Nanobody candidates against a DUF4358 domain-containing protein from Oscillospiraceae

Target, a DUF4358 domain-containing protein from Oscillospiraceae (possibly one domain of it): MEDAASSGEEDIMMMNLEGDMLEGSYPGLADVATKQLIAKAPMISAVVNEIVLAECGTEEDAATAASILQDRVDAQAEGGAWYPESMETWSNAQVVQNGTYVAMIATADHQEEIAEQFNALFA

Starting nanobody (VHH), numbered sequentially along the chain: DVQLVESGGGSVQAGGSLRLSCAASGRTISNLEMAWFRQAPGKEREFVVAIVVAYGSTSYADSVKGRFTISVDNAKDTVYLQMNSLKPEDTAVYYCAARYLDLRLGIFKDYWGLGTQVTVSS

Backbone model:
């Protein structure tokens, strides 16, 4: 999934969002995504390539996680992403839930393919 | 902290030109994303142009493409907005903005200037 999220912009540095970095972008997510959590984001905001994969202990916690992910999407689409192209990409971002698993996919390339791959894992 | 001070605003007739400056202090601009936004009376603040300083890559709002040009002087930590072929619709307060990645929090922090007025009369 990470390979499919690579952008056409060469070698943009990506970072793992953990600890305080994760809380900054996703307040409260670590409290509900207690079994597995992977979050990756680019180091410059001109590139939109942010992906979160989470496994929660319950479906109720997964729904809470999905809400937190959607809040991030909405904030970026409403103006947090400065660039008009970035706001458009964030407005098309997908938050998907399957049982106790949740994903958020905000990429300029391959967004639907990545979302389909996530959902296919649970089909 | 990053502090941003805009200058160069004023009044000009339609078709005229103005050049805005944004002097940054507190950190060098070389690793920042720098931008100009504007806000006309009764309207929401809107994106005008931005530059990723390290890469030199720029993005312009459609309404200003071909008329406005952003540039940087890294030695002076200053960003410029050259505004040509100005229209009455360009009348607004223009704000300089800077964005950097806060590695401790994993978020982008935004800093804003106080703005400079641009008035374009027909």
């Amino acid at each position: 999934m990470e390979d499919a999220a690579s952008s056409g912009e060469e070698d943009i540095m990506m970072m793992n969002l953990e600890g305080d970095m994760l809380e900054g972008s996703y307040p409260g997510l670590a409290d509900v995504a207690t079994k597995q959590l992977i979050a990756k984001a680019p180091m410059i905001s001109a590139v939109v390539n942010e992906i979160v994969l989470a496994e929660c202990g319950t479906e109720e916690d997964a729904a809470t996680a999905a809400s937190i992910l959607q809040d991030r999407v909405d904030a970026q689409a409403e103006g947090g992403a400065w660039y008009p192209e970035s706001m458009e990409t964030w407005s098309n971002a997908q938050v998907v839930q399957n049982g106790t698993y949740v994903a958020m996919i905000a990429t300029a390339d391959h967004q639907e393919e990545i979302a389909e791959q996530f959902n296919a894992l649970f089909a | 902290d990053v502090q941003l001070v805009e200058s160069g605003g004023g009044s000009v007739q339609a078709g005229g030109s103005l050049r805005l400056s944004c002097a940054a202090s507190g950190r060098t601009i070389s690793n920042l994303e720098m931008a100009w936004f504007r806000q006309a009376p009764g309207k929401e603040r809107e994106f005008v142009v931005a530059i990723v300083v390290a890469y030199g890559s720029t993005s312009y709002a459609d309404s200003v493409k071909g008329r406005f040009t952003i540039s940087v002087d890294n030695a002076k930590d200053t960003v410029y907005l050259q505004m040509n072929s100005l229209k009455p619709e360009d009348t607004a307060v223009y704000y300089c903005a800077a964005r950097y990645l806060d590695l401790r929090l994993g978020i982008f922090k935004d800093y804003w200037g106080l703005g400079t007025q641009v008035t374009v009369s027909s």

The structures here are computed, and each verdict on binding is read from those predicted interfaces, not from any measurement.

The first candidate carries L32A + Y55S + S57T, with the starting nanobody as the template. Leu32 sits in CDR1, Tyr55 and Ser57 in CDR2, and none of them has a lasting contact with the target. Following L32A + Y55S + S57T, the target is predicted to be bound about as well as by the template, which stays as it is. The new Ala32, Ser55 and Thr57 also make no steady contact, so there is probably little at these positions for the substitutions to disturb.

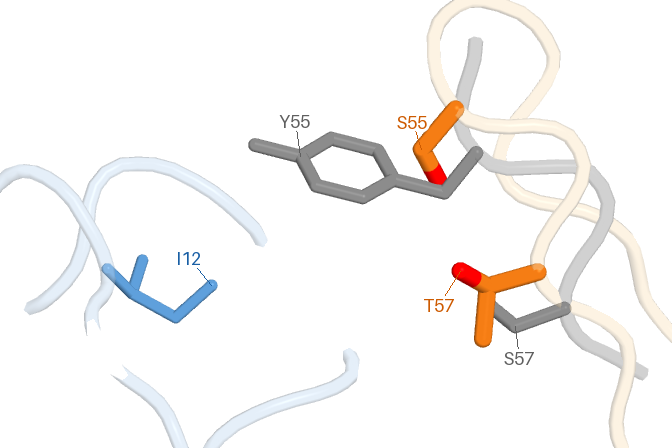
Close-up of Y55S and S57T near the target's Ile12, with the old side chains in gray, the new ones in orange and the target's residue in blue. Here and below, any dashes link polar atoms that lie close in one sampled model; the discussion ignores those that don't recur across predictions.

The next candidate is M34W + R104L + I107P. In the template, Met34 of CDR1 has only marginal contact with the target's Trp82. In CDR3, Arg104 skims the target's Asp20 and Met21, and Ile107 rests against its Gly24. Summary for M34W + R104L + I107P: a predicted setback, so the template is unchanged. The model does not place the new side chains with confidence. One plausible factor is that leucine gives up arginine's positive charge close to the acidic Asp20, but the three changes cannot be separated.

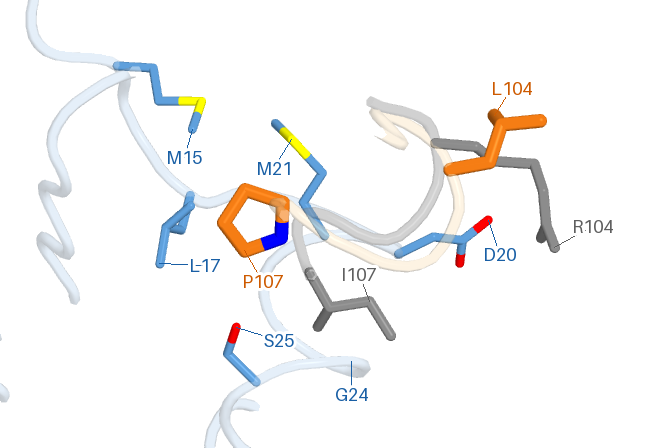
Close-up of R104L and I107P, with the target's Met15, Leu17, Asp20, Met21, Gly24 and Ser25.

E33Y + R104K + L105V comes next. Glu33, in CDR1, hydrogen-bonds to the target's Ser45 and Tyr83 and to the backbone of Ser45 and Ala46, and also lies against Ser45 and Tyr83. Arg104 and Leu105, in CDR3, stay at the fringe, near the target's Asp20 and Met21, with Leu105 also near Gly24. The predicted outcome of E33Y + R104K + L105V for engagement of the target is a large loss, and the template stands. No reliable arrangement emerges for the new residues. Tyrosine lacks glutamate's negative charge and probably cannot reproduce its set of hydrogen bonds, though the other two substitutions may contribute.

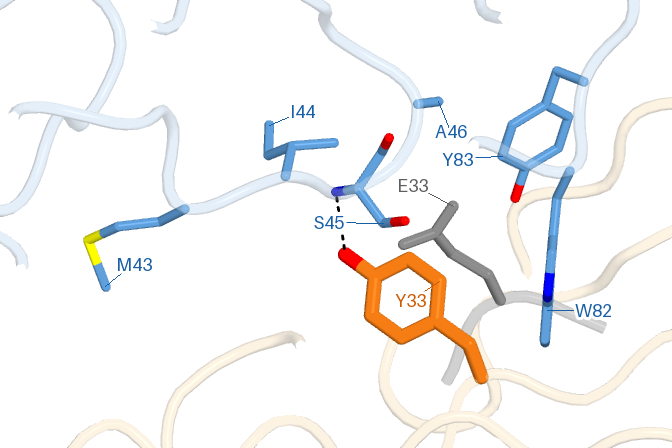
Close-up of E33Y, with the target's Met43, Ile44, Ser45, Ala46, Trp82 and Tyr83.

R99P + G106T + I107L falls entirely in CDR3. Arg99 hydrogen-bonds to the target's Ser45 and to the backbone of its Gly80, and lies along Trp82. Gly106 uses its own backbone to hydrogen-bond to the target's Ser25, and Ile107 sits against Gly24. Annotation for R99P + G106T + I107L: probably a much worse binder, by prediction, and the template is retained. The new contacts are not resolved with confidence. Proline's side chain cannot hydrogen-bond, which likely costs what Arg99 supplies, although the share of each substitution is unknown.

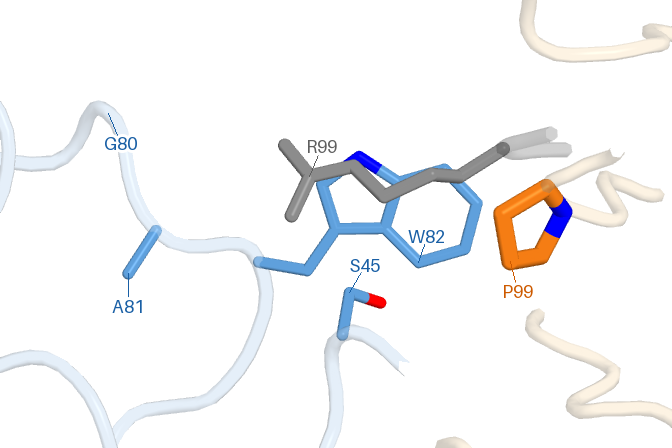
Close-up of R99P, with the target's Ser45, Gly80, Ala81 and Trp82.

S59I + R99F + G106M spans CDR2 and CDR3. Ser59, in CDR2, touches the target's Tyr83 and hydrogen-bonds to its Glu85. Arg99 and Gly106 have the roles just described. If we introduce S59I + R99F + G106M, what we expect to see is far looser binding, and the template does not change. The model gives no trustworthy placement for the three new side chains. Phenylalanine could in principle still meet Trp82, but it is uncharged and has no hydrogen-bonding group, a likely part of the cost.

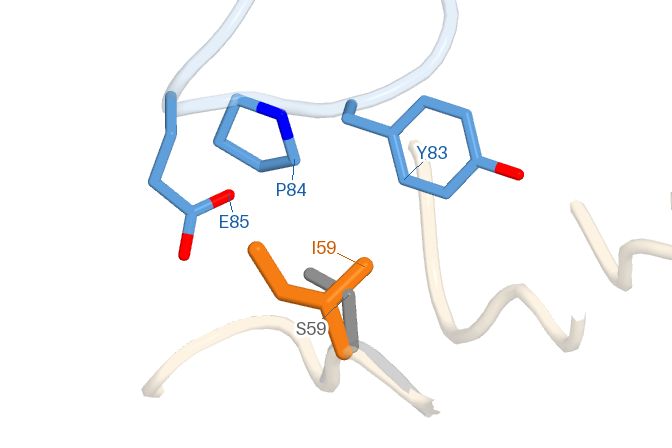
Close-up of S59I, the variant laid onto the earlier design's pose, with the target's Tyr83, Pro84 and Glu85.

L103M is a single substitution in CDR3. Leu103 lies near the target's Met21 and Met43 without settling firmly on either. With L103M, the binder appears, by prediction, to bind the target about as tightly as before, and the template keeps its leucine. Met103 now rests on the target's Met43. Both side chains are nonpolar and similar in size, which probably explains why so little changes.

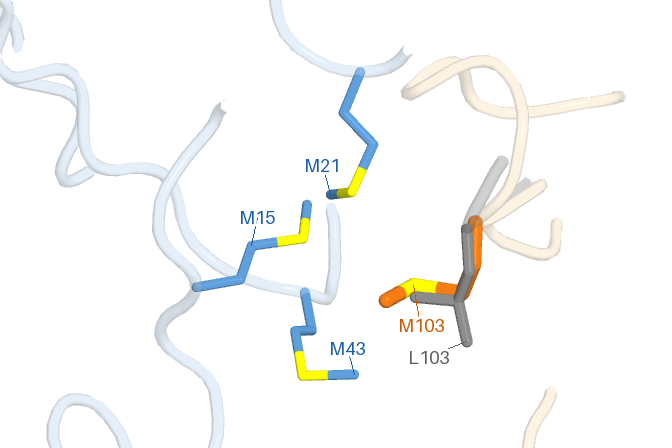
Close-up of L103M, with the target's Met15, Met21 and Met43.

E33Q + R99N + R104H alters one CDR1 residue and two in CDR3. Glu33 and Arg99 are both hydrogen-bonding residues in the template, reaching the Ser45 region from separate loops, while Arg104 stays loosely beside the target's Asp20 and Met21. Following E33Q + R99N + R104H, the target is predicted to be bound far worse than by the template, which remains in place. The new contacts cannot be read with confidence. Glutamine and asparagine are still polar, but both are uncharged and asparagine is much shorter than arginine, so polarity alone is probably not enough here.

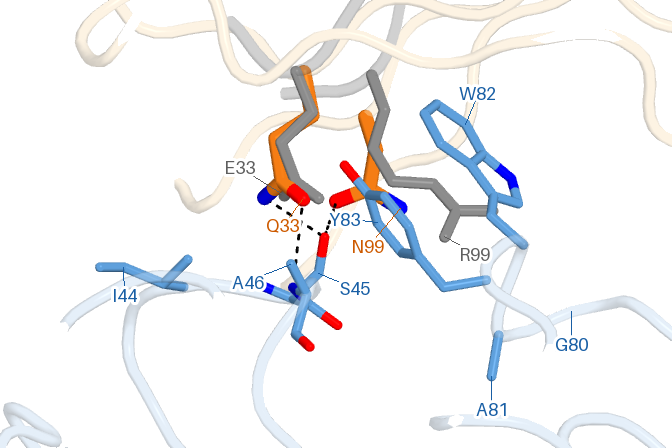
Close-up of E33Q and R99N, with the target's Ile44, Ser45, Ala46, Gly80, Ala81, Trp82 and Tyr83.

V52L + R99M + L105M follows. Val52, in CDR2, packs against the target's Ile44. Arg99 holds its bonds to Ser45 and Gly80, and Leu105 lightly meets Asp20, Met21 and Gly24. Summary for V52L + R99M + L105M: a predicted setback, and the template carries on. The model is unsure where the new side chains go. Methionine has length and a nonpolar surface but no charge to offer, so the loss of Arg99's polar contacts is a reasonable suspect, though not an isolated one.

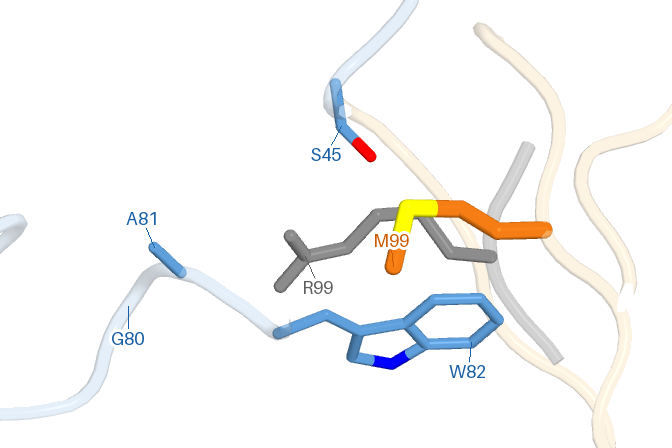
Close-up of R99M, with the target's Ser45, Gly80, Ala81 and Trp82.

L101I is another single substitution in CDR3, where Leu101 lies against the target's Met15 and Met43. The predicted outcome of L101I for engagement of the target is essentially no change, and the template keeps Leu101. Ile101 still rests on Met15 but no longer on Met43, and Ser59 loses its hydrogen bond to the target's Glu85. The two side chains are equally greasy and alike in size, which probably keeps the overall effect small.

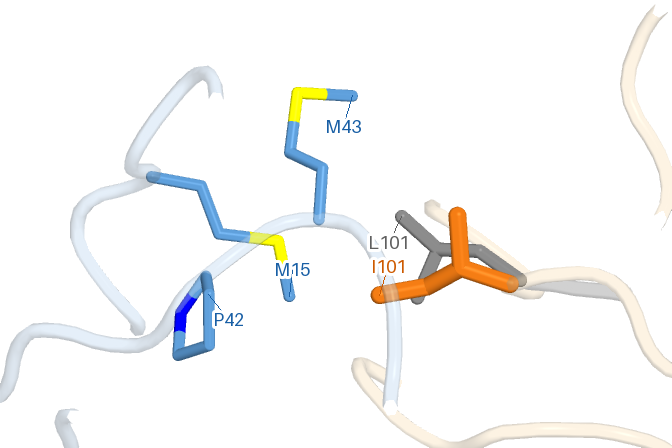
Close-up of L101I, with the target's Met15, Pro42 and Met43.

R104Y + I107S + F108S works along the later part of CDR3. Arg104 is at the margin by the target's Asp20 and Met21, Ile107 covers Gly24, and Phe108 lies over Met43, Ile44 and Ser45. Annotation for R104Y + I107S + F108S: probably a worse binder, by prediction, with the template left alone. The new residues have no dependable placement. Serine is small and polar, so two of them probably cover this largely nonpolar surface poorly.

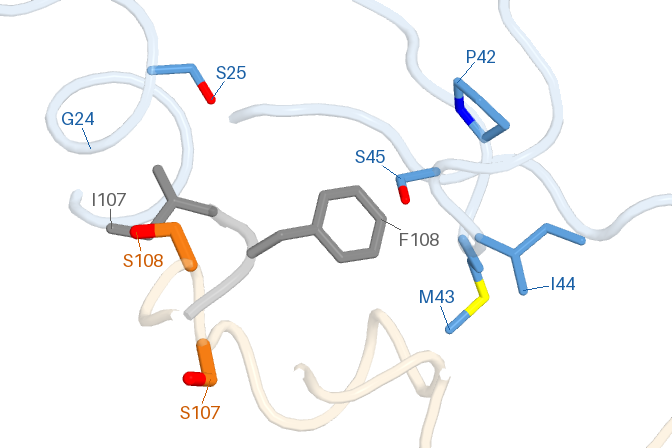
Close-up of I107S and F108S, the variant laid onto the earlier design's pose, with the target's Gly24, Ser25, Pro42, Met43, Ile44 and Ser45.

R99I + L101V + F108M replaces three CDR3 contact residues with nonpolar ones. Arg99 bonds to the target's Ser45 and Gly80 and lies along Trp82, Leu101 meets Met15 and Met43, and Phe108 covers Met43 to Ser45. If we introduce R99I + L101V + F108M, what we expect to see is far looser binding, so the template stays put. Again the new contacts are not confidently modelled. Isoleucine cannot hydrogen-bond through its side chain, a likely handicap at position 99, but the trio does not show how much each change matters.

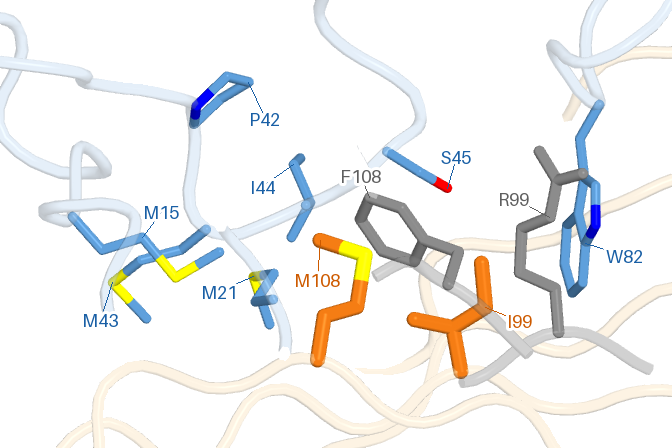
Close-up of R99I and F108M, with the target's Met15, Met21, Pro42, Met43, Ile44, Ser45 and Trp82.

Y55F + S59H + L101Y combines two CDR2 positions with one in CDR3. Tyr55 has no steady contact, Ser59 touches the target's Tyr83 and bonds to Glu85, and Leu101 rests on Met15 and Met43. With Y55F + S59H + L101Y, the binder appears, by prediction, to bind the target more tightly, and this candidate becomes the template. Phe55 now lies against the target's Met13 and Ile44. His59 meets Ala46 and Tyr83 but gives up the bond to Glu85, and Tyr101 stays on Met43 without Met15. The added aromatic surface probably suits these nonpolar neighbors, though no single substitution can claim the gain.

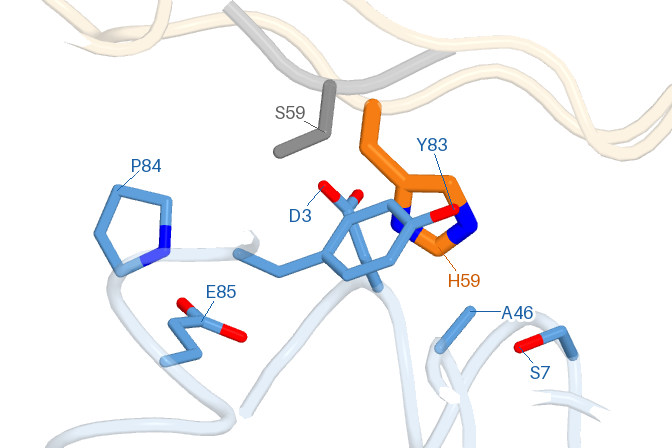
Close-up of S59H, with the target's Asp3, Ser7, Ala46, Tyr83, Pro84 and Glu85.

A98I + R99K + Y101G is built on the new template. Ala98, in CDR3, only brushes the target's Trp82, Arg99 keeps its bonds to Ser45 and Gly80, and Tyr101 sits on Met43. Following A98I + R99K + Y101G, the target is predicted to be bound far worse than by the template, which is not replaced. The new side chains are not placed reliably. Glycine has no side chain to cover Met43, a probable loss, and lysine's positive charge does not rescue the combination.

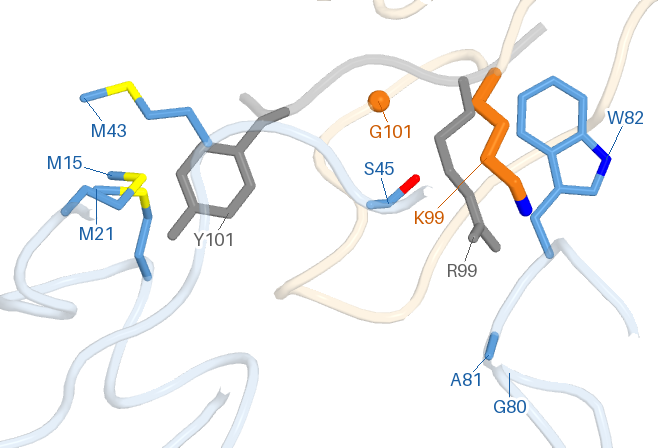
Close-up of R99K and Y101G, with the target's Met15, Met21, Met43, Ser45, Gly80, Ala81 and Trp82.

V52T + R99H + Y101D touches CDR2 once and CDR3 twice. Val52 packs on the target's Ile44, Arg99 anchors at Ser45, Gly80 and Trp82, and Tyr101 covers Met43. Summary for V52T + R99H + Y101D: a large predicted setback, and the template holds. No confident contacts can be described for the new residues. Aspartate brings a negative charge to a spot beside a nonpolar methionine, which is probably unfavorable, but its part is not isolated.

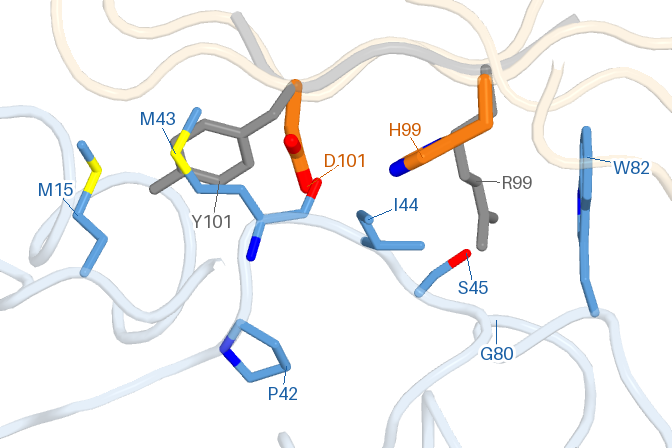
Close-up of R99H and Y101D, the variant laid onto the earlier design's pose, with the target's Met15, Pro42, Met43, Ile44, Ser45, Gly80 and Trp82.

I51E + L103M + F108H pairs a CDR2 position with two in CDR3. Ile51 has no steady contact. In this template Leu103 lies on the target's Met15 and Met43, and Phe108 covers Met43, Ile44 and Ser45. The predicted outcome of I51E + L103M + F108H for engagement of the target is an improvement, and this candidate is the new template. Glu51 still touches nothing steadily, Met103 keeps only Met43, and His108 keeps only Ile44. Elsewhere, Ser57 packs against the target's Glu9 and His59 hydrogen-bonds to it, while Glu33 loses its bond to the side chain of Ser45. The new polar contacts at Glu9 may help, but the contacts do not settle which substitution matters.

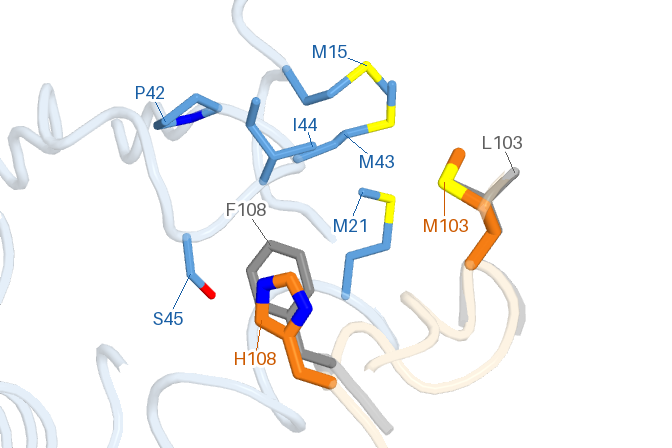
Close-up of L103M and F108H, with the target's Met15, Met21, Pro42, Met43, Ile44 and Ser45.

L105Y stands alone, in CDR3. Leu105 makes only slight contact with the target's Asp20, Met21 and Gly24. Annotation for L105Y: probably a better binder, by prediction, and it becomes the template. Tyr105 itself still only skims the same three residues. Nearby, Met103 now packs on the target's Met15, and the His108 side chain hydrogen-bonds to the backbone of Met43. The benefit belongs to this substitution, but its direct contacts do not explain it; an indirect effect on the loop is possible.

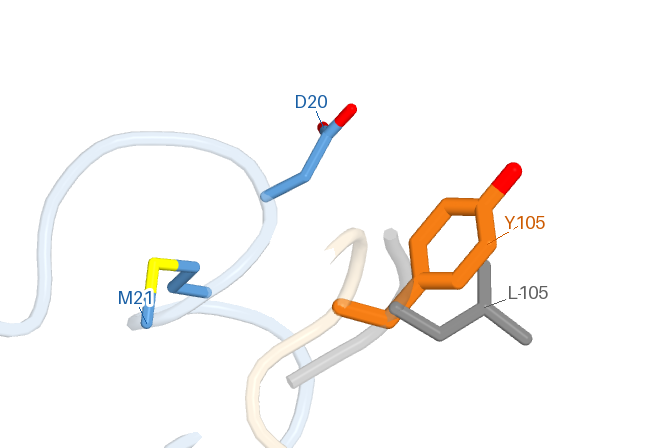
Close-up of L105Y, with the target's Asp20 and Met21.

V52A + S57I + R104K follows on that template. Val52 packs on the target's Ile44, Ser57 hydrogen-bonds to Glu9 and lies against it, and Arg104 remains marginal near Asp20 and Met21. If we introduce V52A + S57I + R104K, what we expect to see is far looser binding, and the template is untouched. Ala52 makes only glancing contact with Ile44, Ala46 and Tyr83, Ile57 moves onto Ala46, and Lys104 is as peripheral as arginine was. Glu33 gains a bond to the backbone of Ala46, but Phe55 and His59 lose their contacts with Glu9, and Asp110 loses its hydrogen bond to Trp82. Isoleucine cannot replace serine's hydrogen bond to Glu9, probably one part of the loss.

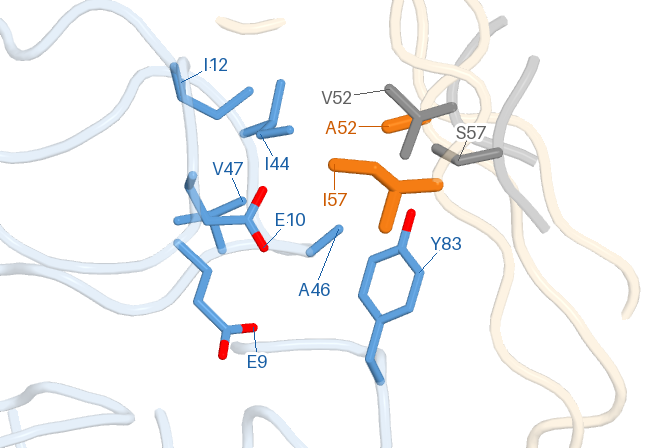
Close-up of V52A and S57I, with the target's Glu9, Glu10, Ile12, Ile44, Ala46, Val47 and Tyr83.

S57K + A98D + R99K is the last candidate. Ser57 bonds to the target's Glu9, Ala98 lies at the edge of Trp82, and Arg99 bonds to Ser45 and Gly80 while resting on Trp82. With S57K + A98D + R99K, the binder appears, by prediction, to bind the target far less tightly, and the template remains. Lys57 has no steady contact despite its charge, and His59 loses its bond to Glu9. Asp98 is still marginal. Lys99 lies against Ser45 and Trp82 but makes neither of arginine's hydrogen bonds, a likely cost that new Glu33 bonds to Ser45 and Ala46, and His108 contact with Ser45, do not offset.

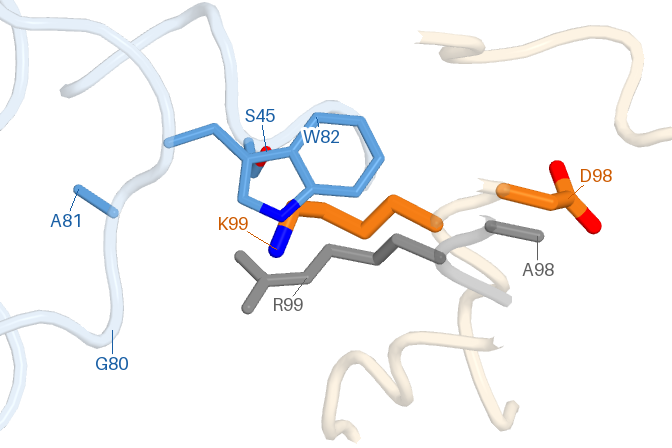
Close-up of A98D and R99K, with the target's Ser45, Gly80, Ala81 and Trp82.

The best design overall is the L105Y candidate, which joins Y55F + S59H + L101Y, I51E + L103M + F108H and L105Y. It is predicted to bind far better than the starting nanobody, with moderate confidence in its interface: DVQLVESGGGSVQAGGSLRLSCAASGRTISNLEMAWFRQAPGKEREFVVAEVVAFGSTHYADSVKGRFTISVDNAKDTVYLQMNSLKPEDTAVYYCAARYYDMRYGIHKDYWGLGTQVTVSS

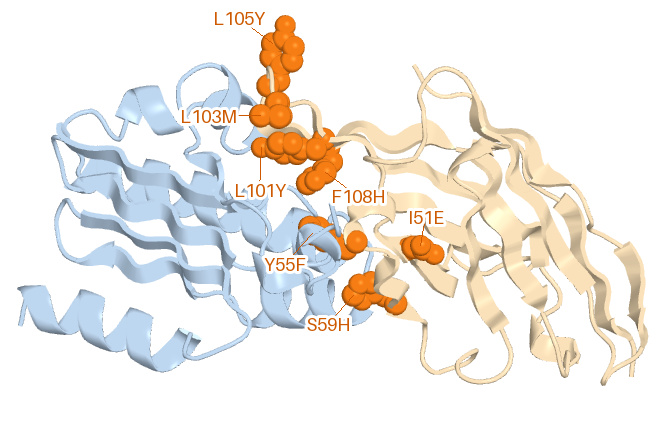
The whole final complex, with the target in pale blue, the binder in pale orange and the side chains that differ from the start as orange spheres.

What this target wants, as far as the predictions favor anything, is a polar anchor set among nonpolar contacts. Arg99 is the clearest position to leave alone: every replacement tried, whether nonpolar, aromatic, short and polar, or lysine, belongs to a losing candidate, though always with companions. It pairs hydrogen bonds to the target's Ser45 and Gly80 with contact on Trp82. Glu33 also looks worth keeping, since tyrosine and glutamine both appear only in large predicted losses. In CDR2, the predictions favor valine at 52, an aromatic residue at 55, serine at 57 and histidine at 59, the last two reaching the target's Glu9. Near Met15 and Met43, position 101 tolerates leucine or isoleucine and does well with tyrosine, while glycine and aspartate are best avoided. Methionine is acceptable at 103, and histidine at 108 belongs to a winning combination where serine and methionine belong to losing ones. Tyrosine at 105 is the one gain isolated to a single substitution. Gly106 and Ile107 are safest unchanged, because every candidate that alters them is predicted to lose, even if their own share of the blame is unproven.